How does an antibody grip a patch of strands and loops where lysines and carboxylates lie among isoleucines and tyrosines? Charges need partners, while hydrocarbon needs cover from water. The target posing this problem is a secretion system C-terminal sorting domain-containing protein from unclassified Bacteroidota, possibly just one domain of it.

Target sequence: MTDPCFNYTGVEENVSGTEDFSIFPNPTNGIFLIKSNNGINEIKIYNVLGEKIYKIKDCKQMKSIEINLSYYPKGVYFVKINDNNKIYTQKILIK

Starting antibody Fv: VH: EVQLQQSGAELVKPGASVKLSCTASGFPITNNNMHWVKQRPEQGLEWIGRIYPSIDLIKYDPKFQGKATITADTSSNAAYLQLSSLTSEDTAVYFCARERDGFDYWGQGTLVTVSS VL: DIVLTQSPASLAVSLGQRATISCRASESVDYWGEDELHWYQQKPGQPPKLLIYRASRLASGIPTRFSGSGSRTDFTLTINPVEADDVATYYCQQDATSLDAFGGGTKLEIK

The two are predicted to dock like this:
Amino acid sequence: MTDPCFNYTGVEENVSGTEDFSIFPNPTNGIFLIKSNNGINEIKIYNVLGEKIYKIKDCKQMKSIEINLSYYPKGVYFVKINDNNKIYTQKILIK
Amino acid sequence: EVQLQQSGAELVKPGASVKLSCTASGFPITNNNMHWVKQRPEQGLEWIGRIYPSIDLIKYDPKFQGKATITADTSSNAAYLQLSSLTSEDTAVYFCARERDGFDYWGQGTLVTVSS
Amino acid sequence: DIVLTQSPASLAVSLGQRATISCRASESVDYWGEDELHWYQQKPGQPPKLLIYRASRLASGIPTRFSGSGSRTDFTLTINPVEADDVATYYCQQDATSLDAFGGGTKLEIK
């Protein structure tokens, strides 16, 4: 459980279509919306090297938030979302 | 190149207020955590608080609640620290910093001197 | 809130020798599998510079003679070998909780 990008509940278990949260559009131009029925407390985003390139703490259980990574290199990123009960991980593609 | 340029030194009287600025270049502050850190002369670093500007998400250390006000202006790409009711305890250098994985870029610091 | 206690407050080390600086947290800084503890170097008149992030990862551009180790509550910054350019104050910092905190600092001198 030492690599936050790959050690959650397995690879891509929480892709688009889970009832608890959604991330869209994916693929994205770098701008995407995260929605969560349970609320969002924290978001962390990692590149393929495991570097944290984005973090928001204390999101006050917001049900949705827009993320803008349009200034970042195109490629695959891993979004980790904490709702105070579980951590969810989803892969996104910025193209 | 990422840079944080802070406003110049301030000499102010007790009881006054001051507003310090931190202008970013090379990245938009809108989608980044911006932090403020205090350092009294010959002393250590004290975390004041942070702002995530796009949703105005602000957090303060309780010691600075009521003393410090953190704001941002995304159109000028700048974060601000306002200090109120100044006393000699507020004499310090104030740094701004960007957070990614730790505080990876820091401003040069702004000296505030509170003197009668 | 988490209190970080650094030791020693100051140390003097001969050039070429090893310097070891400790940071102890009052509560674990592990946050869902990552130790959210970072180390900074500050030379007089300068802002702090990030050395180590997440306990043991070397920041970009930092020489490999700097290393970090430890977990949960007990962390160590090691400088080996110490060079003249390393005269500075070193700080640990945690962001595992909603309130960030710095340690009190450790001043390194050459003897």

Each effect reflects a computed assessment of a predicted interface; neither structures nor outcomes are measured. Numbering is sequential along each chain, and binder residues are marked heavy or light. Every round modifies the incumbent, the best design so far. Simultaneous changes share responsibility for an outcome.

## Round 1

Problem: What follows from heavy Pro28 to Lys, Glu99 to Arg and Asp101 to Thr, with light Trp32 to Tyr?

Solution: Computed binding goes down sharply, and no reliable pose emerges. The two CDR-H3 acids originally pair with target Lys55 and Lys52. Removing both while bringing in a positive arginine plausibly creates repulsion.

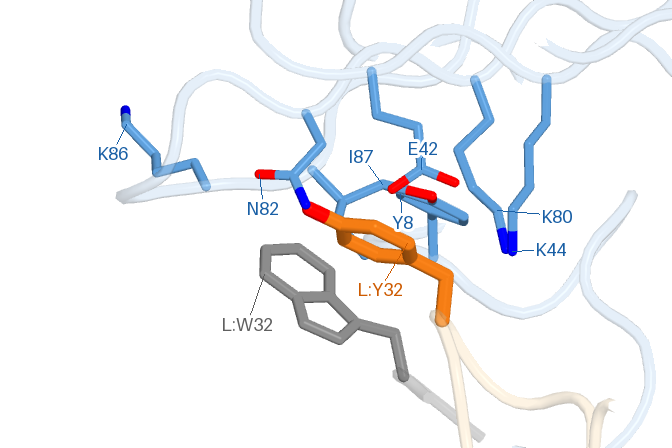
Light Trp32 (gray) to Tyr (orange), overlaid on the earlier pose, near target Lys44 and Ile87 (blue). These views use one predicted model apiece and draw its polar contacts as dashes; the text follows the consensus of the predictions, so the two can differ.

## Round 2

Problem: How do heavy Asp101 to Glu and light Tyr31 to Leu and Asp100 to Pro fare?

Solution: The modelled interface deteriorates. Light Leu31 cannot make tyrosine's hydrogen bonds to target Glu42 and Asn82, and light Pro100 forfeits a salt bridge to target Lys57. Heavy Glu101, though still acidic, loses the bridge to target Lys52.

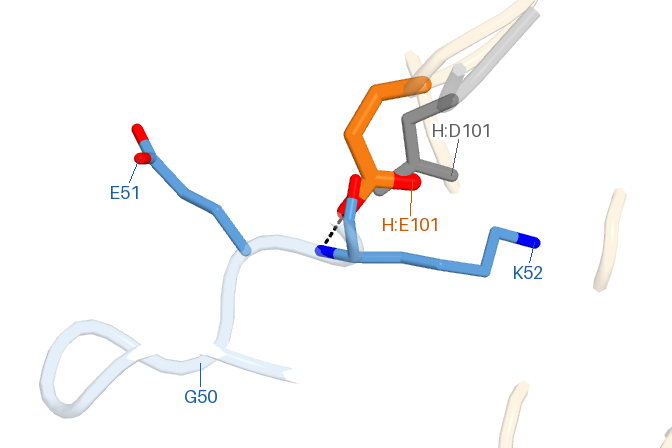
Heavy Asp101 to Glu beside target Lys52.

## Round 3

Problem: What about heavy Glu99 to Met with light Arg54 to Gly?

Solution: Computed binding holds level. Heavy Met99 releases target Lys55, but light Glu36 picks up that charge, perhaps compensating. Light Gly54 loses a hydrogen bond to the target Gly50 backbone but also removes a positive charge near target Lys52.

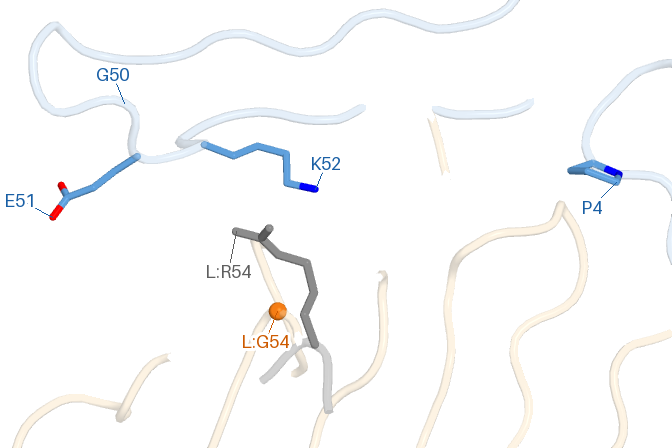
Light Arg54 to Gly near target Gly50 and Lys52.

## Round 4

Problem: Where do heavy Asn31 to Gly, Tyr52 to Val and Asp101 to Trp, plus light Arg54 to Tyr, lead?

Solution: The variant roughly matches the incumbent in silico. The pose shifts: heavy Val52 keeps target Ile56 but loses target Tyr54, and heavy Trp101 leaves target Lys52 for Ile53. Light Tyr54 now packs against that lysine, so gains may offset losses.

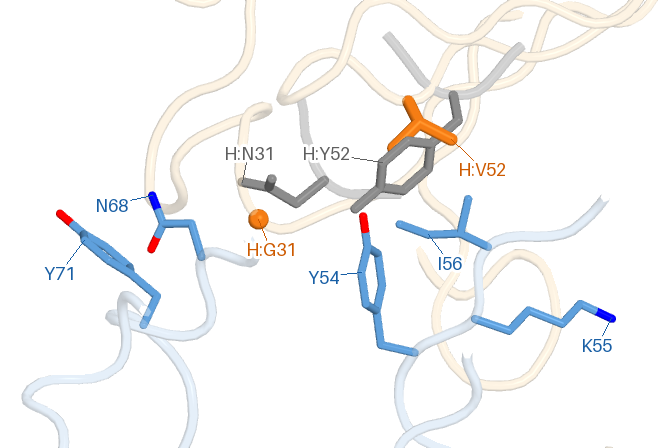
Heavy Tyr52 to Val and Asn31 to Gly near target Tyr54, Ile56 and Asn68.

## Round 5

Problem: What comes of heavy Lys59 to Arg with light Trp32 to Tyr, Gly33 to Tyr and Glu34 to Leu?

Solution: This is a poorer predicted binder. Light Leu34 loses the hydrogen bond to target Tyr46, suggesting that this CDR-L1 position needs a polar partner. Heavy Arg59 gains a salt bridge to target Asp58, apparently not enough to compensate.

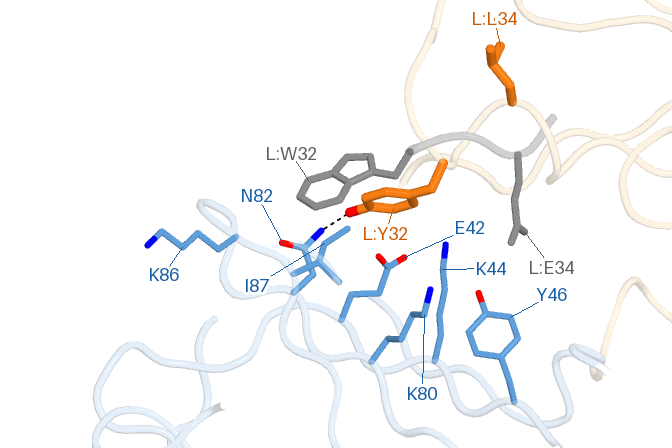
Light Trp32 to Tyr and Glu34 to Leu near target Tyr46 and Ile87.

## Round 6

Problem: How does the complex respond to heavy Pro28 to Thr, Tyr52 to Ile and Asp101 to Gln?

Solution: The changes are predicted to destabilize it severely, leaving no dependable pose. The original residues touch target Tyr71, Tyr54 and Lys52, respectively. Disturbing all three may be too much, although round 4 tolerates replacing the latter two.

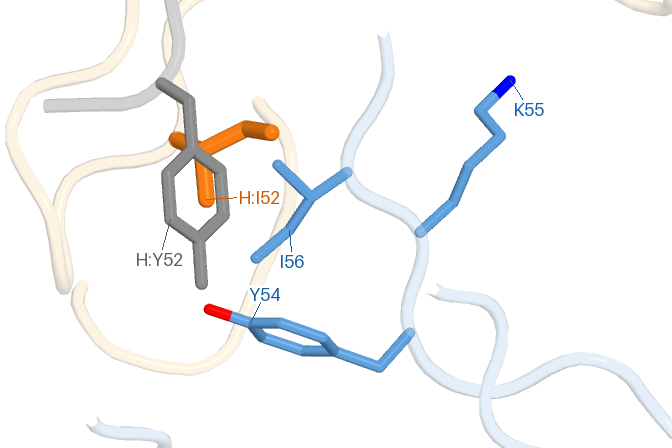
Heavy Tyr52 to Ile near target Tyr54 and Ile56.

## Round 7

Problem: What do heavy Glu99 to Asp and Arg100 to Val, with light Trp32 to Met, do?

Solution: The modelled interface improves, and this becomes the incumbent. Where tryptophan rests only on target Ile87, light Met32 also reaches target Glu42, Lys44, Lys80, Ile81 and Asn82, and its backbone hydrogen-bonds to Lys80. Flexibility probably helps it fit. Heavy Asp99 retains the bridge to target Lys55, while heavy Val100 covers target Ile53 but loses arginine's bond to target Tyr72.

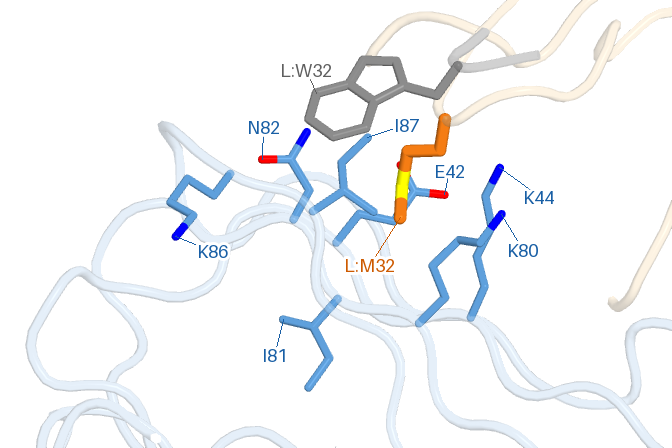
Light Trp32 to Met among target Lys44, Lys80 and Ile87.

## Round 8

Problem: What happens with heavy Asn33 to Tyr and Val100 to Trp, plus light Glu34 to Gln?

Solution: The variant underperforms badly in silico, with no trustworthy pose. In the incumbent, light Glu34 bridges target Lys44 and Lys52, which neutral glutamine cannot do. The new rings may also crowd target Ile53 and the Lys55 backbone, where heavy Asn33 hydrogen-bonds.

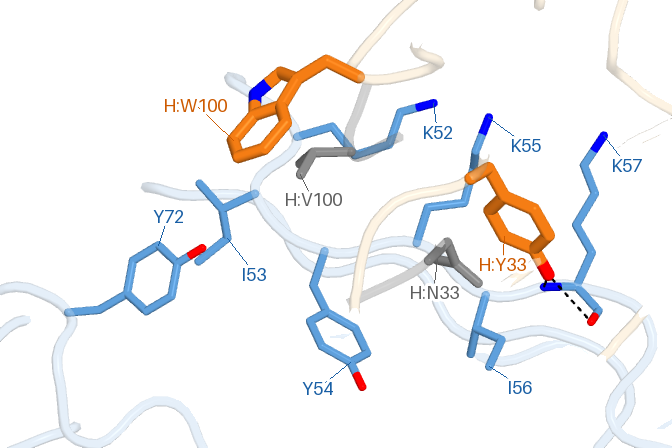
Heavy Asn33 to Tyr and Val100 to Trp near target Ile53 and Lys55.

## Round 9

Problem: How about heavy Lys59 to Arg and Asp101 to Gln, with light Tyr53 to His and Ser98 to Arg?

Solution: Computed binding is essentially unchanged. Heavy Gln101 exchanges the salt bridge with target Lys52 for a hydrogen bond to its backbone. Light Arg98 adds a bridge to target Asp58, possibly balancing this. Light His53, in the framework, makes no lasting contact.

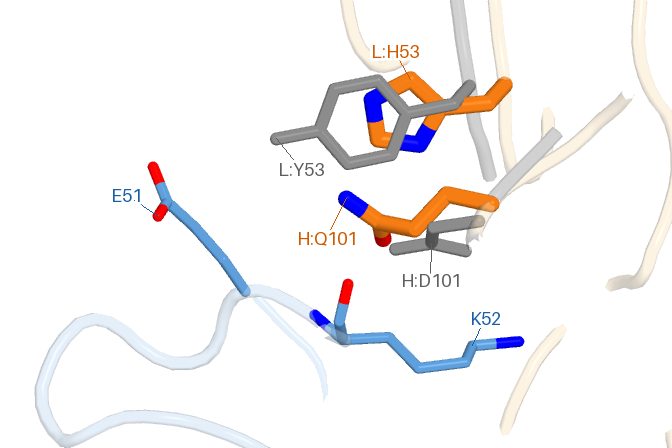
Heavy Asp101 to Gln and light Tyr53 to His near target Glu51 and Lys52.

## Round 10

Problem: What results from heavy Arg50 to Lys and light Arg54 to His and Thr97 to Ile?

Solution: The modelled interface deteriorates greatly. Heavy Lys50 still bridges target Asp58 but stops packing against target Lys57, while light His54 bonds to target Lys52 instead of Gly50. CDR-L1 also loses contacts with target Asn82 and Lys44. These modest losses hardly explain so large a fall.

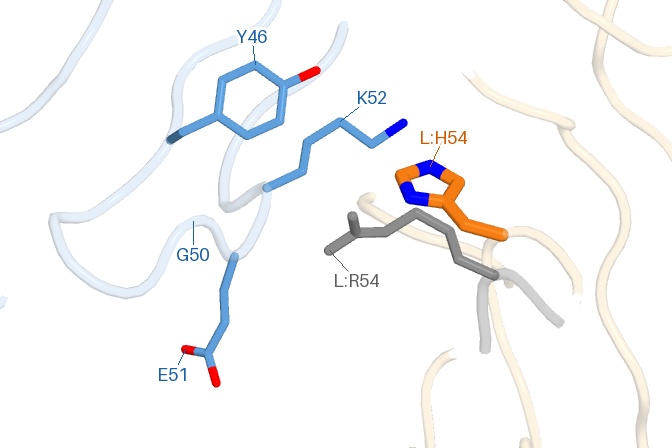
Light Arg54 to His near target Gly50 and Lys52.

## Round 11

Problem: How do heavy Pro28 to Trp and Tyr52 to Val perform with light Met32 to Glu and Glu36 to Tyr?

Solution: They give a much poorer predicted binder. Light Glu32 bridges target Lys44, but sacrifices methionine's broad packing and sits near the like-charged target Glu42. Light Tyr36 gives up bridges to target Lys44 and Lys52. Heavy Trp28's added contacts with target Asn68 and Ser70 apparently cannot make up the difference.

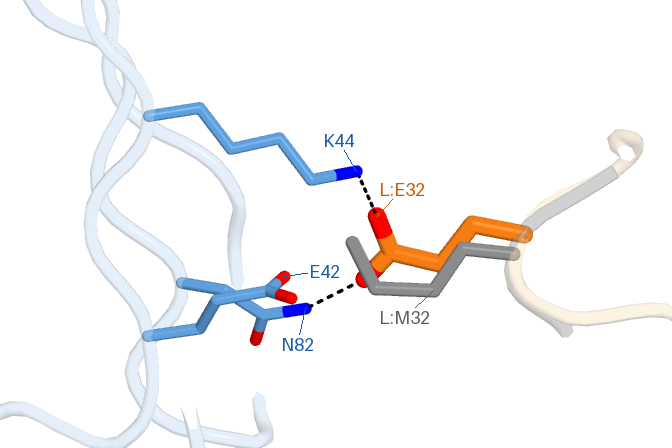
Light Met32 to Glu, with the old binder overlaid on the new pose, near target Glu42, Lys44 and Asn82.

## Round 12

Problem: What is the effect of heavy Leu57 to Ile with light Tyr31 to His?

Solution: Computed binding goes up, and both changes carry forward. Heavy Ile57 settles against target Asp58 and Cys59, which leucine only grazes, and nearby heavy Ile55 gains target Ile65. Light His31 preserves the hydrogen bond to target Glu42 but loses target Asn82 and Lys44. Snugger CDR-H2 packing is a plausible explanation.

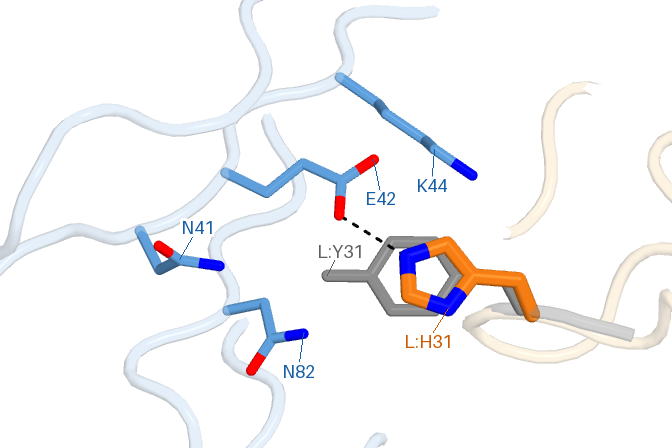
Light Tyr31 to His near target Glu42 and Asn82.

## Round 13

Problem: Where do heavy Ile55 to Ala, Asp99 to Glu and Asp101 to Ile, plus light Met32 to Phe, leave the design?

Solution: It falls far behind the incumbent in silico. The pose shifts, and light Phe32 packs only against target Ile87, echoing the earlier aromatics. Heavy Ala55 loses target Ile65, and the CDR-H3 bridges to target Lys55 and Lys52 both disappear.

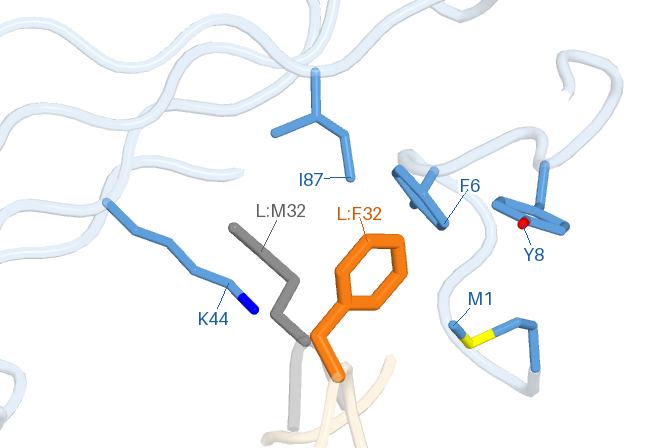
Light Met32 to Phe, with the old binder overlaid on the new pose, near target Lys44 and Ile87.

## Round 14

Problem: What follows from heavy Ile57 to Phe with light Arg54 to Thr?

Solution: The pair is predicted to destabilize the complex. Heavy Phe57 extends its packing to target Lys60 and Met62, while light Thr54 loses the bond to target Gly50. Round 3 tolerates that same loss, so the contacts leave the decline unexplained.

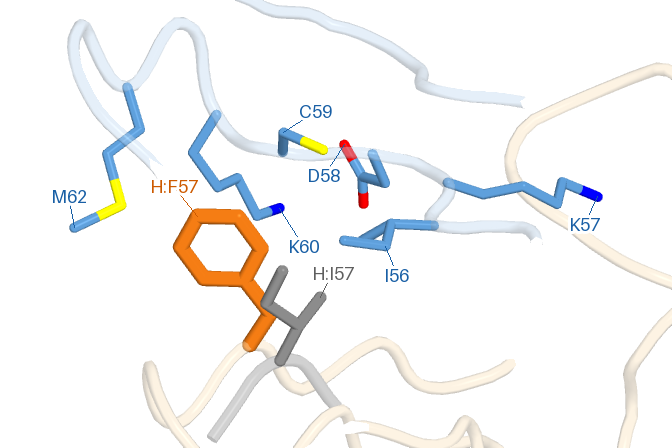
Heavy Ile57 to Phe beside target Asp58, Cys59, Lys60 and Met62.

## Round 15

Problem: How do heavy Thr30 to Lys and Tyr52 to Phe fare with light Glu36 to Gly and Ala59 to Tyr?

Solution: The variant outperforms the incumbent in silico and replaces it. Heavy Phe52 sheds a hydrogen bond but still packs against target Tyr54 and Ile56, and heavy Ile55 joins it on the latter. Light Gly36 abandons bridges to target Lys44 and Lys52, though light Glu34 still serves both. Heavy Lys30 and light Tyr59 make no persistent contact, and the source of the gain is unclear.

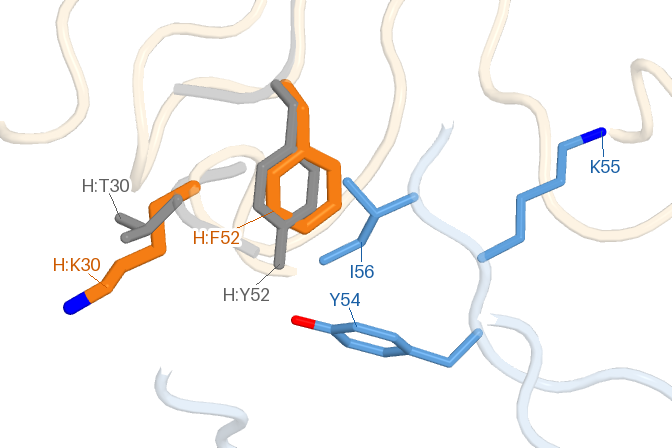
Heavy Tyr52 to Phe and Thr30 to Lys, with target Tyr54 and Ile56.

## Round 16

Problem: What about heavy Asn31 to Gly with light Arg57 to Lys?

Solution: Computed binding barely moves, so the incumbent stays. Heavy Gly31 only brushes target Tyr54, where asparagine packs, and light residue 57 has no stable contact either way. Both positions seem peripheral.

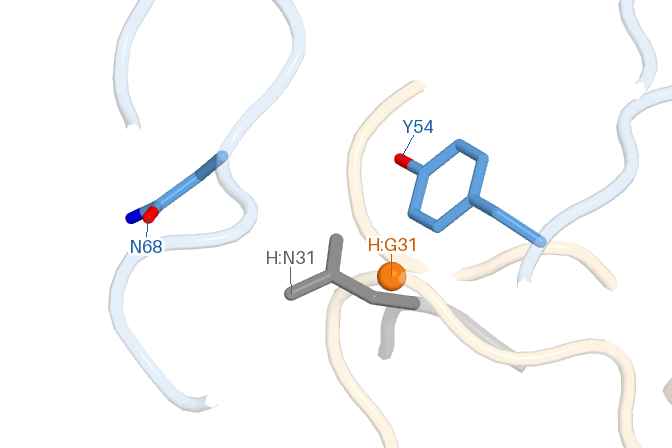
Heavy Asn31 to Gly near target Tyr54 and Asn68.

## Round 17

Problem: What comes of heavy Val100 to Asn with light Arg54 to Phe?

Solution: Computed binding drops steeply, and the pose becomes uncertain. Polar asparagine probably suits target Ile53 poorly. Light Phe54 also cannot reproduce arginine's bond to target Gly50, although other rounds tolerate replacing that arginine.

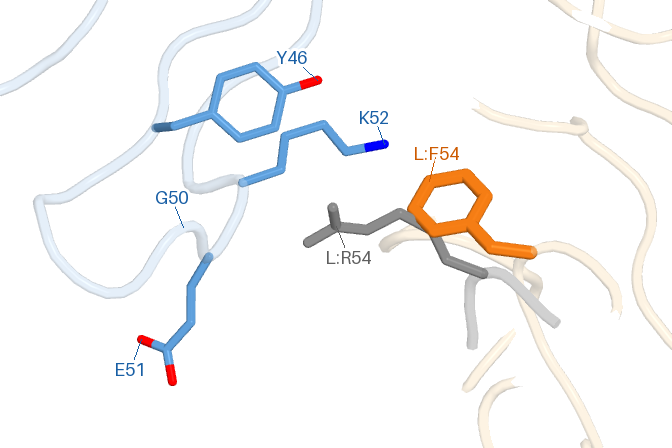
Light Arg54 to Phe near target Gly50 and Lys52.

## What the predictions favor

The best design comes from round 15 and includes the changes of rounds 7 and 12. It is a far better predicted binder than the start, with a confidently modelled interface.

Final sequence: VH: EVQLQQSGAELVKPGASVKLSCTASGFPIKNNNMHWVKQRPEQGLEWIGRIFPSIDIIKYDPKFQGKATITADTSSNAAYLQLSSLTSEDTAVYFCARDVDGFDYWGQGTLVTVSS VL: DIVLTQSPASLAVSLGQRATISCRASESVDHMGEDGLHWYQQKPGQPPKLLIYRASRLYSGIPTRFSGSGSRTDFTLTINPVEADDVATYYCQQDATSLDAFGGGTKLEIK

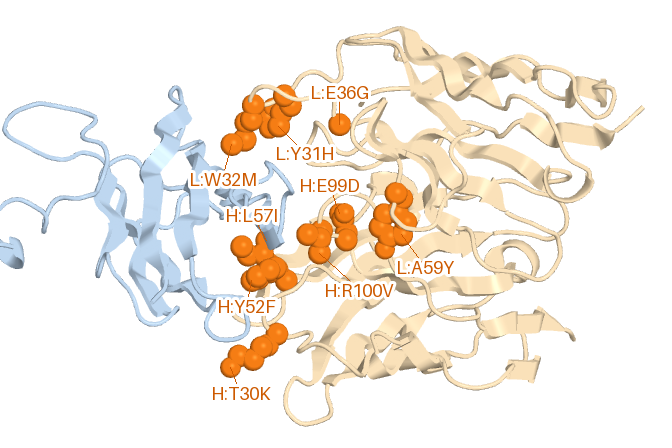
The final complex, with the target pale blue, the binder pale orange and side chains that differ from the start as orange spheres.

The predictions favor carboxylates facing the target's lysines: light Glu34 for Lys44 and Lys52, heavy Asp101 for Lys52, heavy Asp99 and light Asp95 for Lys55, and light Asp100 for Lys57. Some are dispensable, particularly when another acid covers the same lysine. Heavy Arg50 answers target Asp58, light His31 hydrogen-bonds to target Glu42, and heavy Asn33 and light Thr97 hold the target at Lys55 and Lys57 through backbone hydrogen bonds.

They also favor well-fitted hydrophobic side chains: flexible light Met32 among target Lys44, Lys80 and Ile87, compact heavy Val100 on target Ile53, heavy Phe52 on target Tyr54 and Ile56, and heavy Ile55 and Ile57 along the target's Ile56 to Met62 stretch.

Since changes always come in groups, the warnings are tentative. The predictions argue against rings or an acid at light 32, neutralizing light Glu34, tryptophan or asparagine at heavy 100, and losing both CDR-H3 salt bridges together.